The starting design is a 66-residue helical minibinder that lays its third and fourth helices against a largely helical surface of its target, a bacterial cyclic nucleotide-binding domain-containing protein. Every structure and binding outcome here is a computational prediction, not a measurement.

Target sequence: MAKIDVSSLSDCFLFNDLDKKEIDVVASLFYEKKLAAGKTVFVEQMPGESLYLIKSGRVKISKLIAEGDEKILVTLNPEDVFGEIAILDGAPRSATARVEDDAVLLSIKKSDFEKLCAAKPKIALTIMRNIITVFSSRIRENNDEYKEMLMWSLSESS

Starting binder: GIKEKLIKILEKIPLKSLEDFDKYYEEAKKEGATPFQIYIYALAYAAFKDDEEGLEVILKAVEKLN

Here is the predicted structure of the unmutated complex.
């Protein structure tokens, strides 16, 4: 399991307002995943165990609809976060995530995020704030595709 | 579930000010919600309703998050 190079992460939005020592703590919990174009990150209805940050490449979020067709909800770009609802509620994945082009993703397991919350609550809170800020920014850009992705996440947890 | 409880609170407390957000926050907290759940479900609800005023309030609240 490859450790992340902390120096390459200093400009990452997820780590805003963390100092170098704090970034080292958080970086030790993330896994780097390199996926070739077309590879699947996770499928709809599978258990959600990780939250993902896109370091490079694009990720297509889709839903399976009638007759085996897929509806593309949104294409996510570098600095976007996804998979977060599943780690909040433990709900199955509400959509399928597939890389559009060669991508590098950073992932953190739900269990490690929970441990961070318990052990370093101020660091965990800063990470949560950064994630919320990204979401707020995307919603304010009035991106209908992004809003639709959130709507599907809300509709499936019950 | 916690999602449904928070949505019911948000239906009852339209987010027009930081004071409204604080009321929502405290009620959500009493239901056992974590800070992350509180903010994320508020954001998703406001987006679902196309509530630009609510989104602005939530963003201001997020800037105070610490």
């Amino acid at each position: 399991m490859a450790k992340i190079d902390v120096s390459s992460l200093s400009d990452c939005f997820l780590f805003n307002d963390l100092d170098k020592k704090e970034i080292d703590v958080v970086a030790s919990l993330f896994y780097e995943k390199k996926l070739a174009a077309g590879k699947t990150v996770f499928v709809e209805q599978m258990p959600g165990e990780s939250l993902y940050l896109i370091k490079s490449g694009r990720v297509k979020i889709s839903k399976l609809i009638a007759e085996g067709d897929e509806k593309i909800l949104v294409t996510l770009n570098p600095e976007d976060v996804f998979g977060e609802i599943a780690i909040l509620d433990g709900a199955p994945r509400s959509a399928t995530a597939r890389v559009e082009d060669d991508a590098v993703l950073l992932s953190i397991k739900k269990s490690d995020f929970e441990k961070l919350c318990a052990a370093k609550p101020k660091i965990a809170l800063t990470i949560m704030r950064n994630i919320i800020t990204v979401f707020s920014s995307r919603i304010r850009e009035n991106n209908d595709e992004y809003k639709e992705m959130l709507m599907w996440s809300l509709s499936e947890s019950s | 579930g916690i999602k449904e409880k928070l949505i019911k609170i948000l239906e009852k407390i339209p987010l027009k000010s930081l004071e409204d957000f604080d009321k929502y926050y405290e009620e959500a907290k009493k239901e056992g919600a974590t800070p992350f759940q509180i903010y994320i479900y508020a954001l998703a609800y406001a987006a679902f309703k196309d509530d630009e005023e609510g989104l602005e309030v939530i963003l201001k609240a997020v800037e105070k998050l610490n």

The binder's helix 3 rests on the target's nonpolar L88, M128, I132, F135 and L154. Helix 4 runs past target R129, S136, I139 and R140, and helix 1 reaches target L154. Throughout, residues numbered up to 66 are the binder's, and higher numbers are the target's. Each mutant is made from, and compared with, the baseline, meaning the best design so far.

## Mutant 1: F48->I/E56->Q/E63->A

F48 in helix 3 touches target M151. In helix 4, E56 forms a salt bridge with target R140, while E63 has no steady partner. This mutant's predicted binding is on par with the baseline's, so the starting design stays.

I48 meets L150, M151 and L154, while Q56 loses the bridge. These changes may offset each other, or neither may matter much.

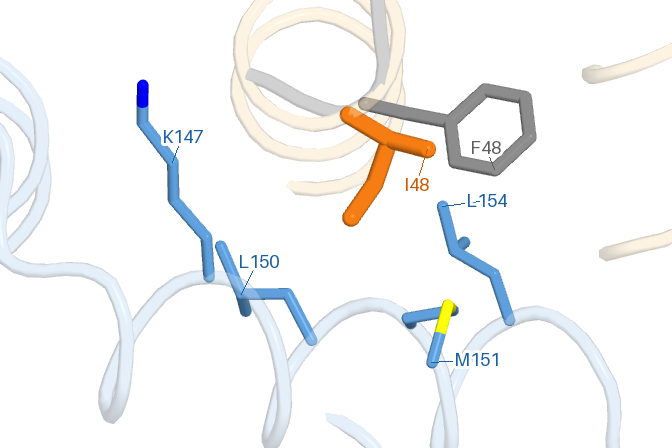
F48->I beside target L150, M151 and L154, with the old side chain gray, the new one orange and target residues blue. The close-ups each come from a single predicted structure, whose polar contacts are dashed; only those that persist from model to model count as bonds in the text.

## Mutant 2: E26->K/Y39->F

E26 in helix 2 has no lasting target contact, and Y39 in helix 3 leans on target I132. Engagement with the target likely remains steady, and neither swap is kept.

F39 still meets I132 and K26 stays uninvolved, suggesting that the tyrosine's hydroxyl adds little against this nonpolar partner.

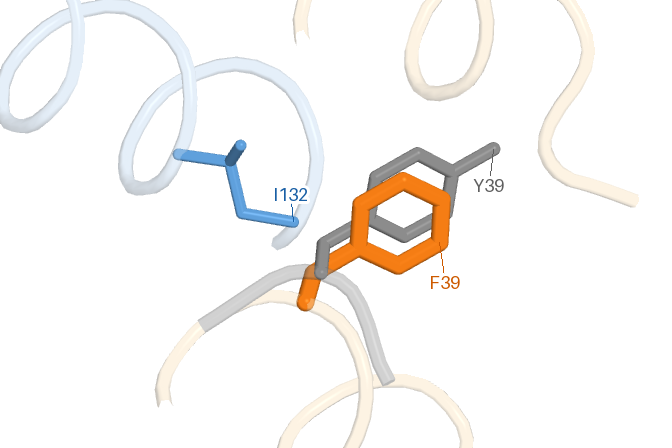
Y39->F beside target I132.

## Mutant 3: P35->I/F36->L

At the start of helix 3, P35 makes no steady contact, while F36 sits among target L88, M128, I131 and I132. The mutant's modelled grip tightens, and it becomes the baseline.

L36 keeps L88, M128 and I132, and I35 grazes L125 and M128. Branched aliphatic side chains plausibly suit this greasy patch, though neither swap can be credited alone.

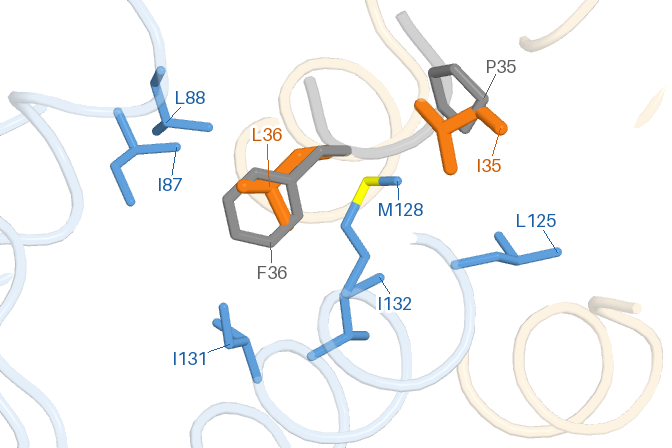
P35->I/F36->L among target L88, L125, M128, I131 and I132.

## Mutant 4: T34->I/I40->M

T34, in the loop before helix 3, has no regular partner, and I40 within that helix touches target L88, I132 and F135. Predicted binding after these swaps is stronger, so both carry forward.

I34 reaches M128, while M40 keeps only F135. Elsewhere, binder I35 gains target I132 and binder I7 gains target L154. Wider nonpolar coverage may explain the pair's benefit.

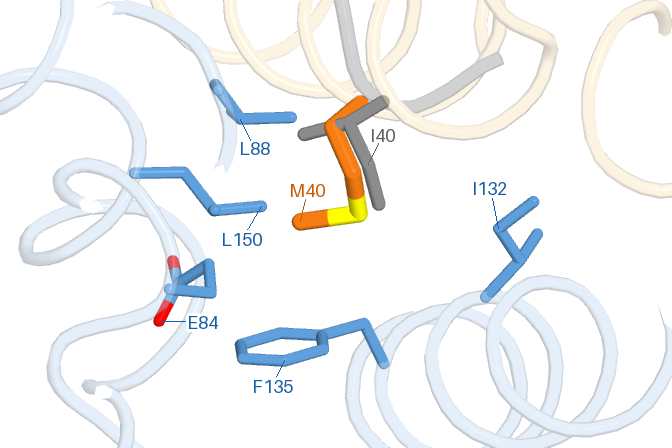
I40->M near target L88, I132 and F135.

## Mutant 5: I7->V/L36->Y

I7 in helix 1 touches target L154, and L36 now nestles among target L88, M128, I131 and I132. The binding computed for this mutant is weaker than the baseline's, and the swaps are dropped.

The shorter V7 loses L154. Y36 gains I87 but gives up I132, and binder I34 and I35 both leave target M128. A bulky ring with a polar tip may unsettle its neighbours.

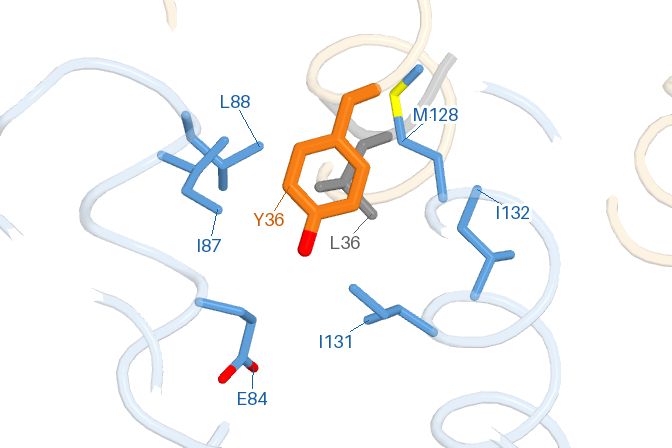
L36->Y among target I87, L88, M128, I131 and I132.

## Mutant 6: L36->M/L43->I/V62->N

L36 occupies the same patch, L43 in helix 3 touches target I139, and V62 in helix 4 meets target I132 and S136. Engagement is predicted to fade, so the baseline stands.

M36 loses I132, I43 shifts onto it, and N62 hydrogen-bonds to T133 and the backbone of R129. Binder I34 and I35 again leave target M128, so the new polar bonds may not repay the lost packing.

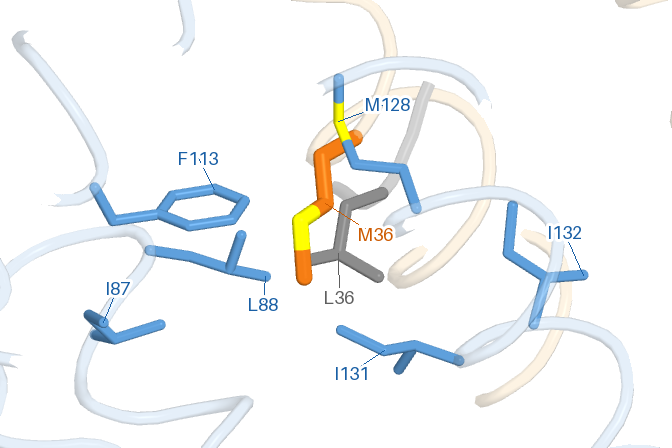
L36->M among target L88, M128, I131 and I132.

## Mutant 7: K3->P/F48->Y

K3 in helix 1 hydrogen-bonds to the backbone of target S153 and L154, and F48 lies against target M151 and L154. The predicted grip loosens, and the pair is set aside.

P3 only brushes D89 and S157, while Y48 retains M151 alone. Proline cannot donate lysine's hydrogen bonds, a plausible cost, although its effect is not isolated.

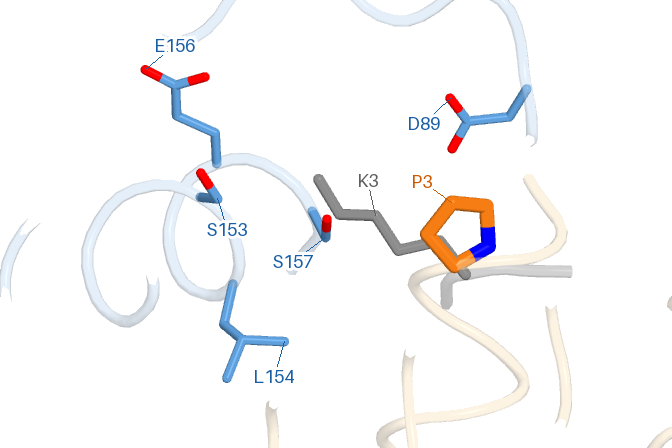
K3->P near target D89, S153, L154 and S157.

## Mutant 8: K3->G/E63->R

K3 holds those same backbone groups, and in this baseline E63 forms a salt bridge with target R140. Computed binding after the swaps is weaker, and neither is kept.

Neither G3 nor R63 finds a steady partner. Glycine has no side chain to reach with, and arginine brings like charge near R140, so either could contribute.

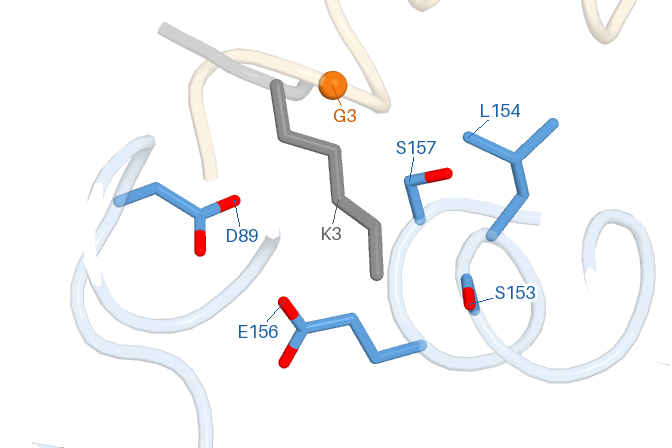
K3->G near target S153, L154 and S157.

## Mutant 9: M40->L/Y41->L/E63->S

M40 touches target F135, its helix 3 neighbour Y41 rests on target L88 and hydrogen-bonds to D89, and E63 pairs with target R140. Here the predicted binding is far weaker than that of the baseline, which stays.

No reliable bound arrangement emerges, so new contacts cannot be read. Removing both the tyrosine's hydroxyl and the glutamate's charge may cost polar interactions that position the binder.

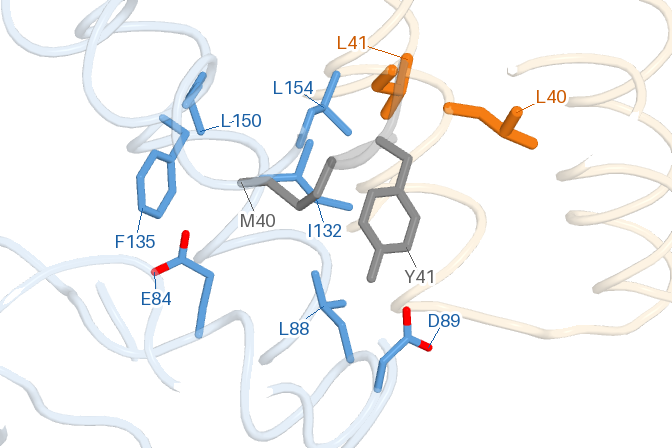
M40->L/Y41->L, laid onto the earlier design's pose, near target L88, D89 and F135.

## Mutant 10: I35->T/Q37->L

I35 covers target L125, M128 and I132, while Q37 in helix 3 touches target L88 and hydrogen-bonds to its backbone. Engagement is expected to fade sharply, and the swaps are discarded.

The mutant cannot be placed with confidence. Chemistry suggests two liabilities: threonine brings a hydroxyl to a greasy surface, and leucine's side chain cannot make the hydrogen bond.

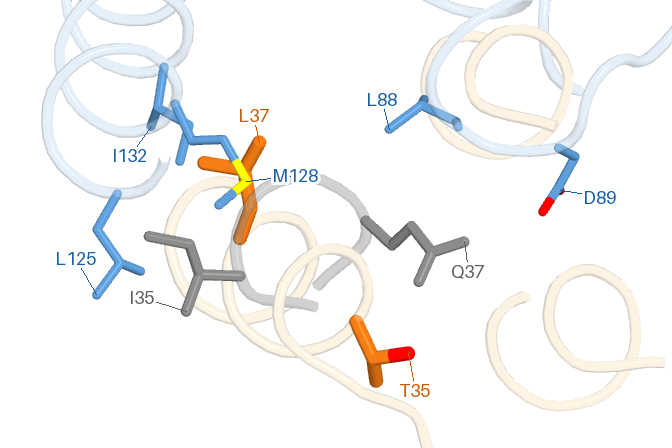
I35->T/Q37->L, overlaid on the earlier design's pose, near target L88, L125, M128 and I132.

## Mutant 11: L36->G/M40->V/V62->T

L36 fills the patch around target L88 and M128, M40 meets target F135, and V62 touches target I132 and S136. The modelled grip loosens greatly, leaving the baseline unchanged.

The bound position is uncertain. Each swap removes nonpolar bulk, and all three new residues are relatively poor helix formers, so both packing and fold may suffer.

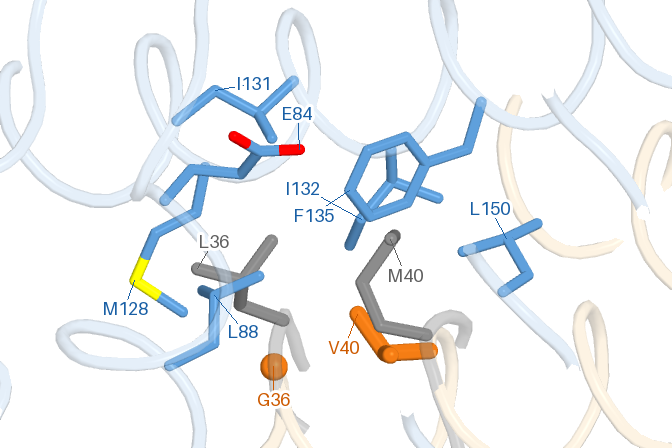
L36->G/M40->V near target L88, M128, I132 and F135.

## Mutant 12: Y39->M/Y45->A/E56->F

Y39 leans on target I132, Y45 in helix 3 lies against target L154, and E56 only skims target R140. Predicted binding after these swaps is much weaker, and none is retained.

There is no trustworthy pose to explain why. Losing both aromatic rings from helix 3 may strip away useful packing, but F56 could also be responsible.

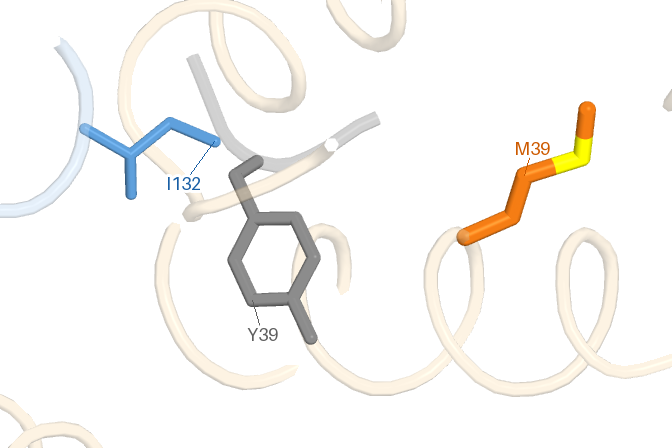
Y39->M, superimposed on the earlier design's pose, beside target I132.

## Mutant 13: Q37->R/L55->A

Q37 bonds to the backbone of target L88, and L55 in helix 4 touches target I139. This mutant's computed binding falls far below that of the baseline, which stands.

Its placement is unresolved. Arginine may fit poorly where glutamine meets the backbone, and alanine is probably too short to cover I139.

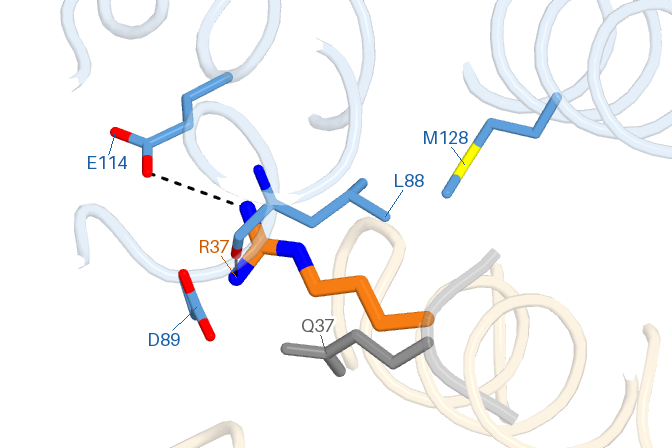
Q37->R near target L88, D89, E114 and M128.

## Mutant 14: A44->K/F48->Y/L55->M

A44 in helix 3 touches target L150 and L154, F48 meets target M151 and L154, and L55 covers target I139. Engagement is predicted to intensify greatly, and all three swaps enter the baseline.

K44 keeps alanine's partners while adding a salt bridge to E84 and a hydrogen bond to S153. Y48 extends its contacts to S155, and M55 stays on I139. Lysine seems well suited, laying its hydrocarbon stem along leucines while its charged tip reaches polar groups, but the gain belongs to the swaps together.

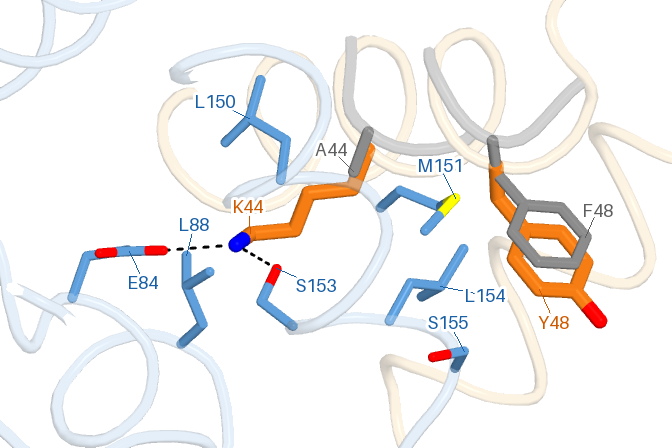
A44->K/F48->Y among target E84, L150, M151, S153, L154 and S155.

## Mutant 15: I7->M/Y45->R

I7 and Y45 both press against target L154. The mutant's predicted grip loosens drastically, and the baseline holds.

No dependable pose is found. Changing both residues at once may disturb the packing around L154, but their shares cannot be separated.

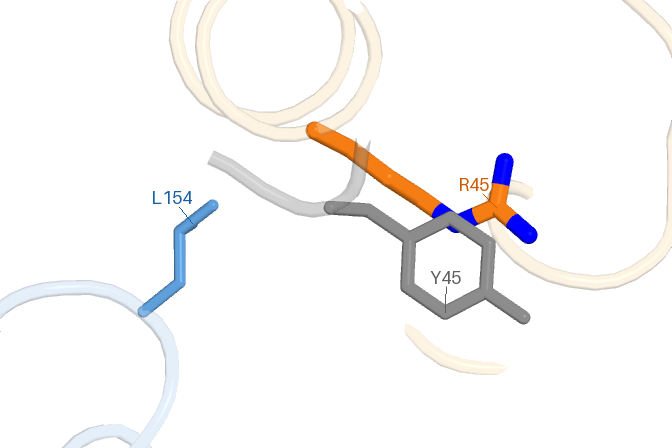
Y45->R beside target L154.

## Mutant 16: G1->S/Y45->R/E63->D

G1, at the binder's N-terminus, has no steady contact, Y45 touches target L154, and E63 pairs with target R140. Modelled binding after the swaps is far weaker, so they are dropped.

S1 stays uninvolved, R45 merely grazes L154, and D63 keeps the salt bridge. Binder I7 loses target L154, and binder I35 loses target M128 and I132, hinting at a broader loss of packing.

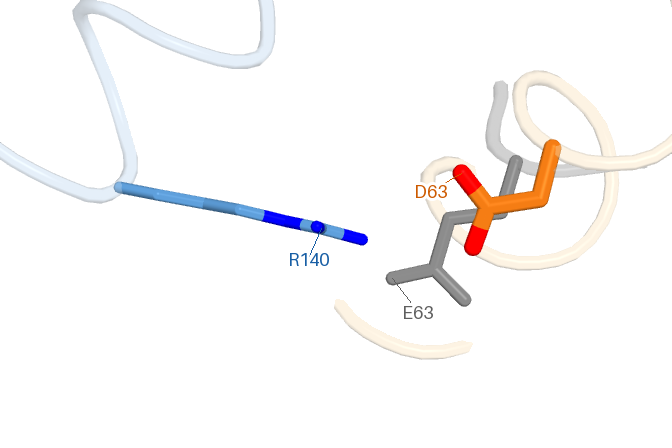
E63->D beside target R140.

## Mutant 17: L18->P/Y45->R/E63->D

L18 in helix 2 has no steady target contact, while Y45 and E63 again meet target L154 and R140, respectively. This mutant's predicted binding is about level with that of the baseline, which is retained.

P18 makes no lasting contact, R45 skims L154, and D63 holds the bridge, although binder E56 loses its own. Y45->R/E63->D thus appears in mutants with very different outcomes, and the contacts at the swapped positions do not explain the gap.

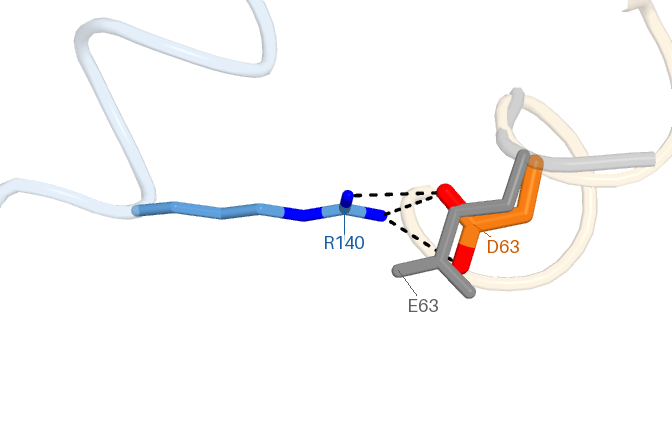
E63->D next to target R140.

## The overall best design

Mutant 14 is the overall best, with predicted binding far stronger than the starting design's and a confidently modelled interface. It carries T34->I/P35->I/F36->L/I40->M/A44->K/F48->Y/L55->M.

Final binder: GIKEKLIKILEKIPLKSLEDFDKYYEEAKKEGAIILQIYMYALKYAAYKDDEEGMEVILKAVEKLN

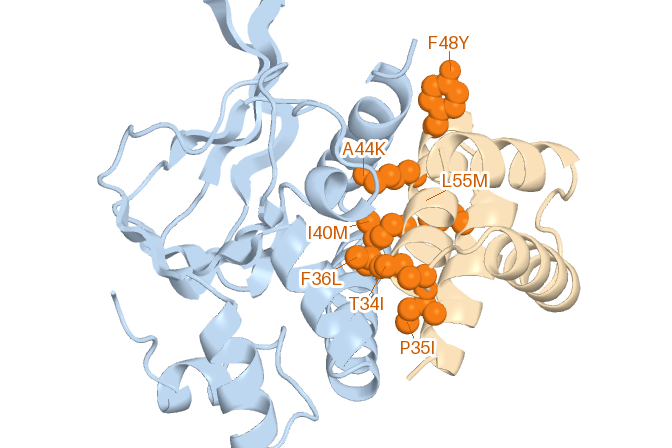
The whole final complex, with the target pale blue, the binder pale orange and side chains that differ from the start as orange spheres.

The predictions favor a binder whose helix 3 carries the interface with a long nonpolar face. Aliphatic side chains at 34 to 36 cover the patch around target M128, an aromatic ring at 39 meets target I132, and methionine at 40 meets target F135. Binder I7, Y45 and Y48 surround target L154, while nonpolar residues at 55, 59 and 62 cover target I139 and I132.

They also favor polar groups with matching partners: binder K44 with target E84, Q37 with the backbone of target L88, Y41 with target D89, K3 near target S153 to S157, and an acid at 63 facing target R140.

The changes to avoid, on these predictions, are tyrosine or glycine at 36, polar residues at 35 or 62, alanine at 45 or 55, and replacement of K3, Q37 or Y41. Because every mutant combines swaps, each of these single-position preferences remains an inference.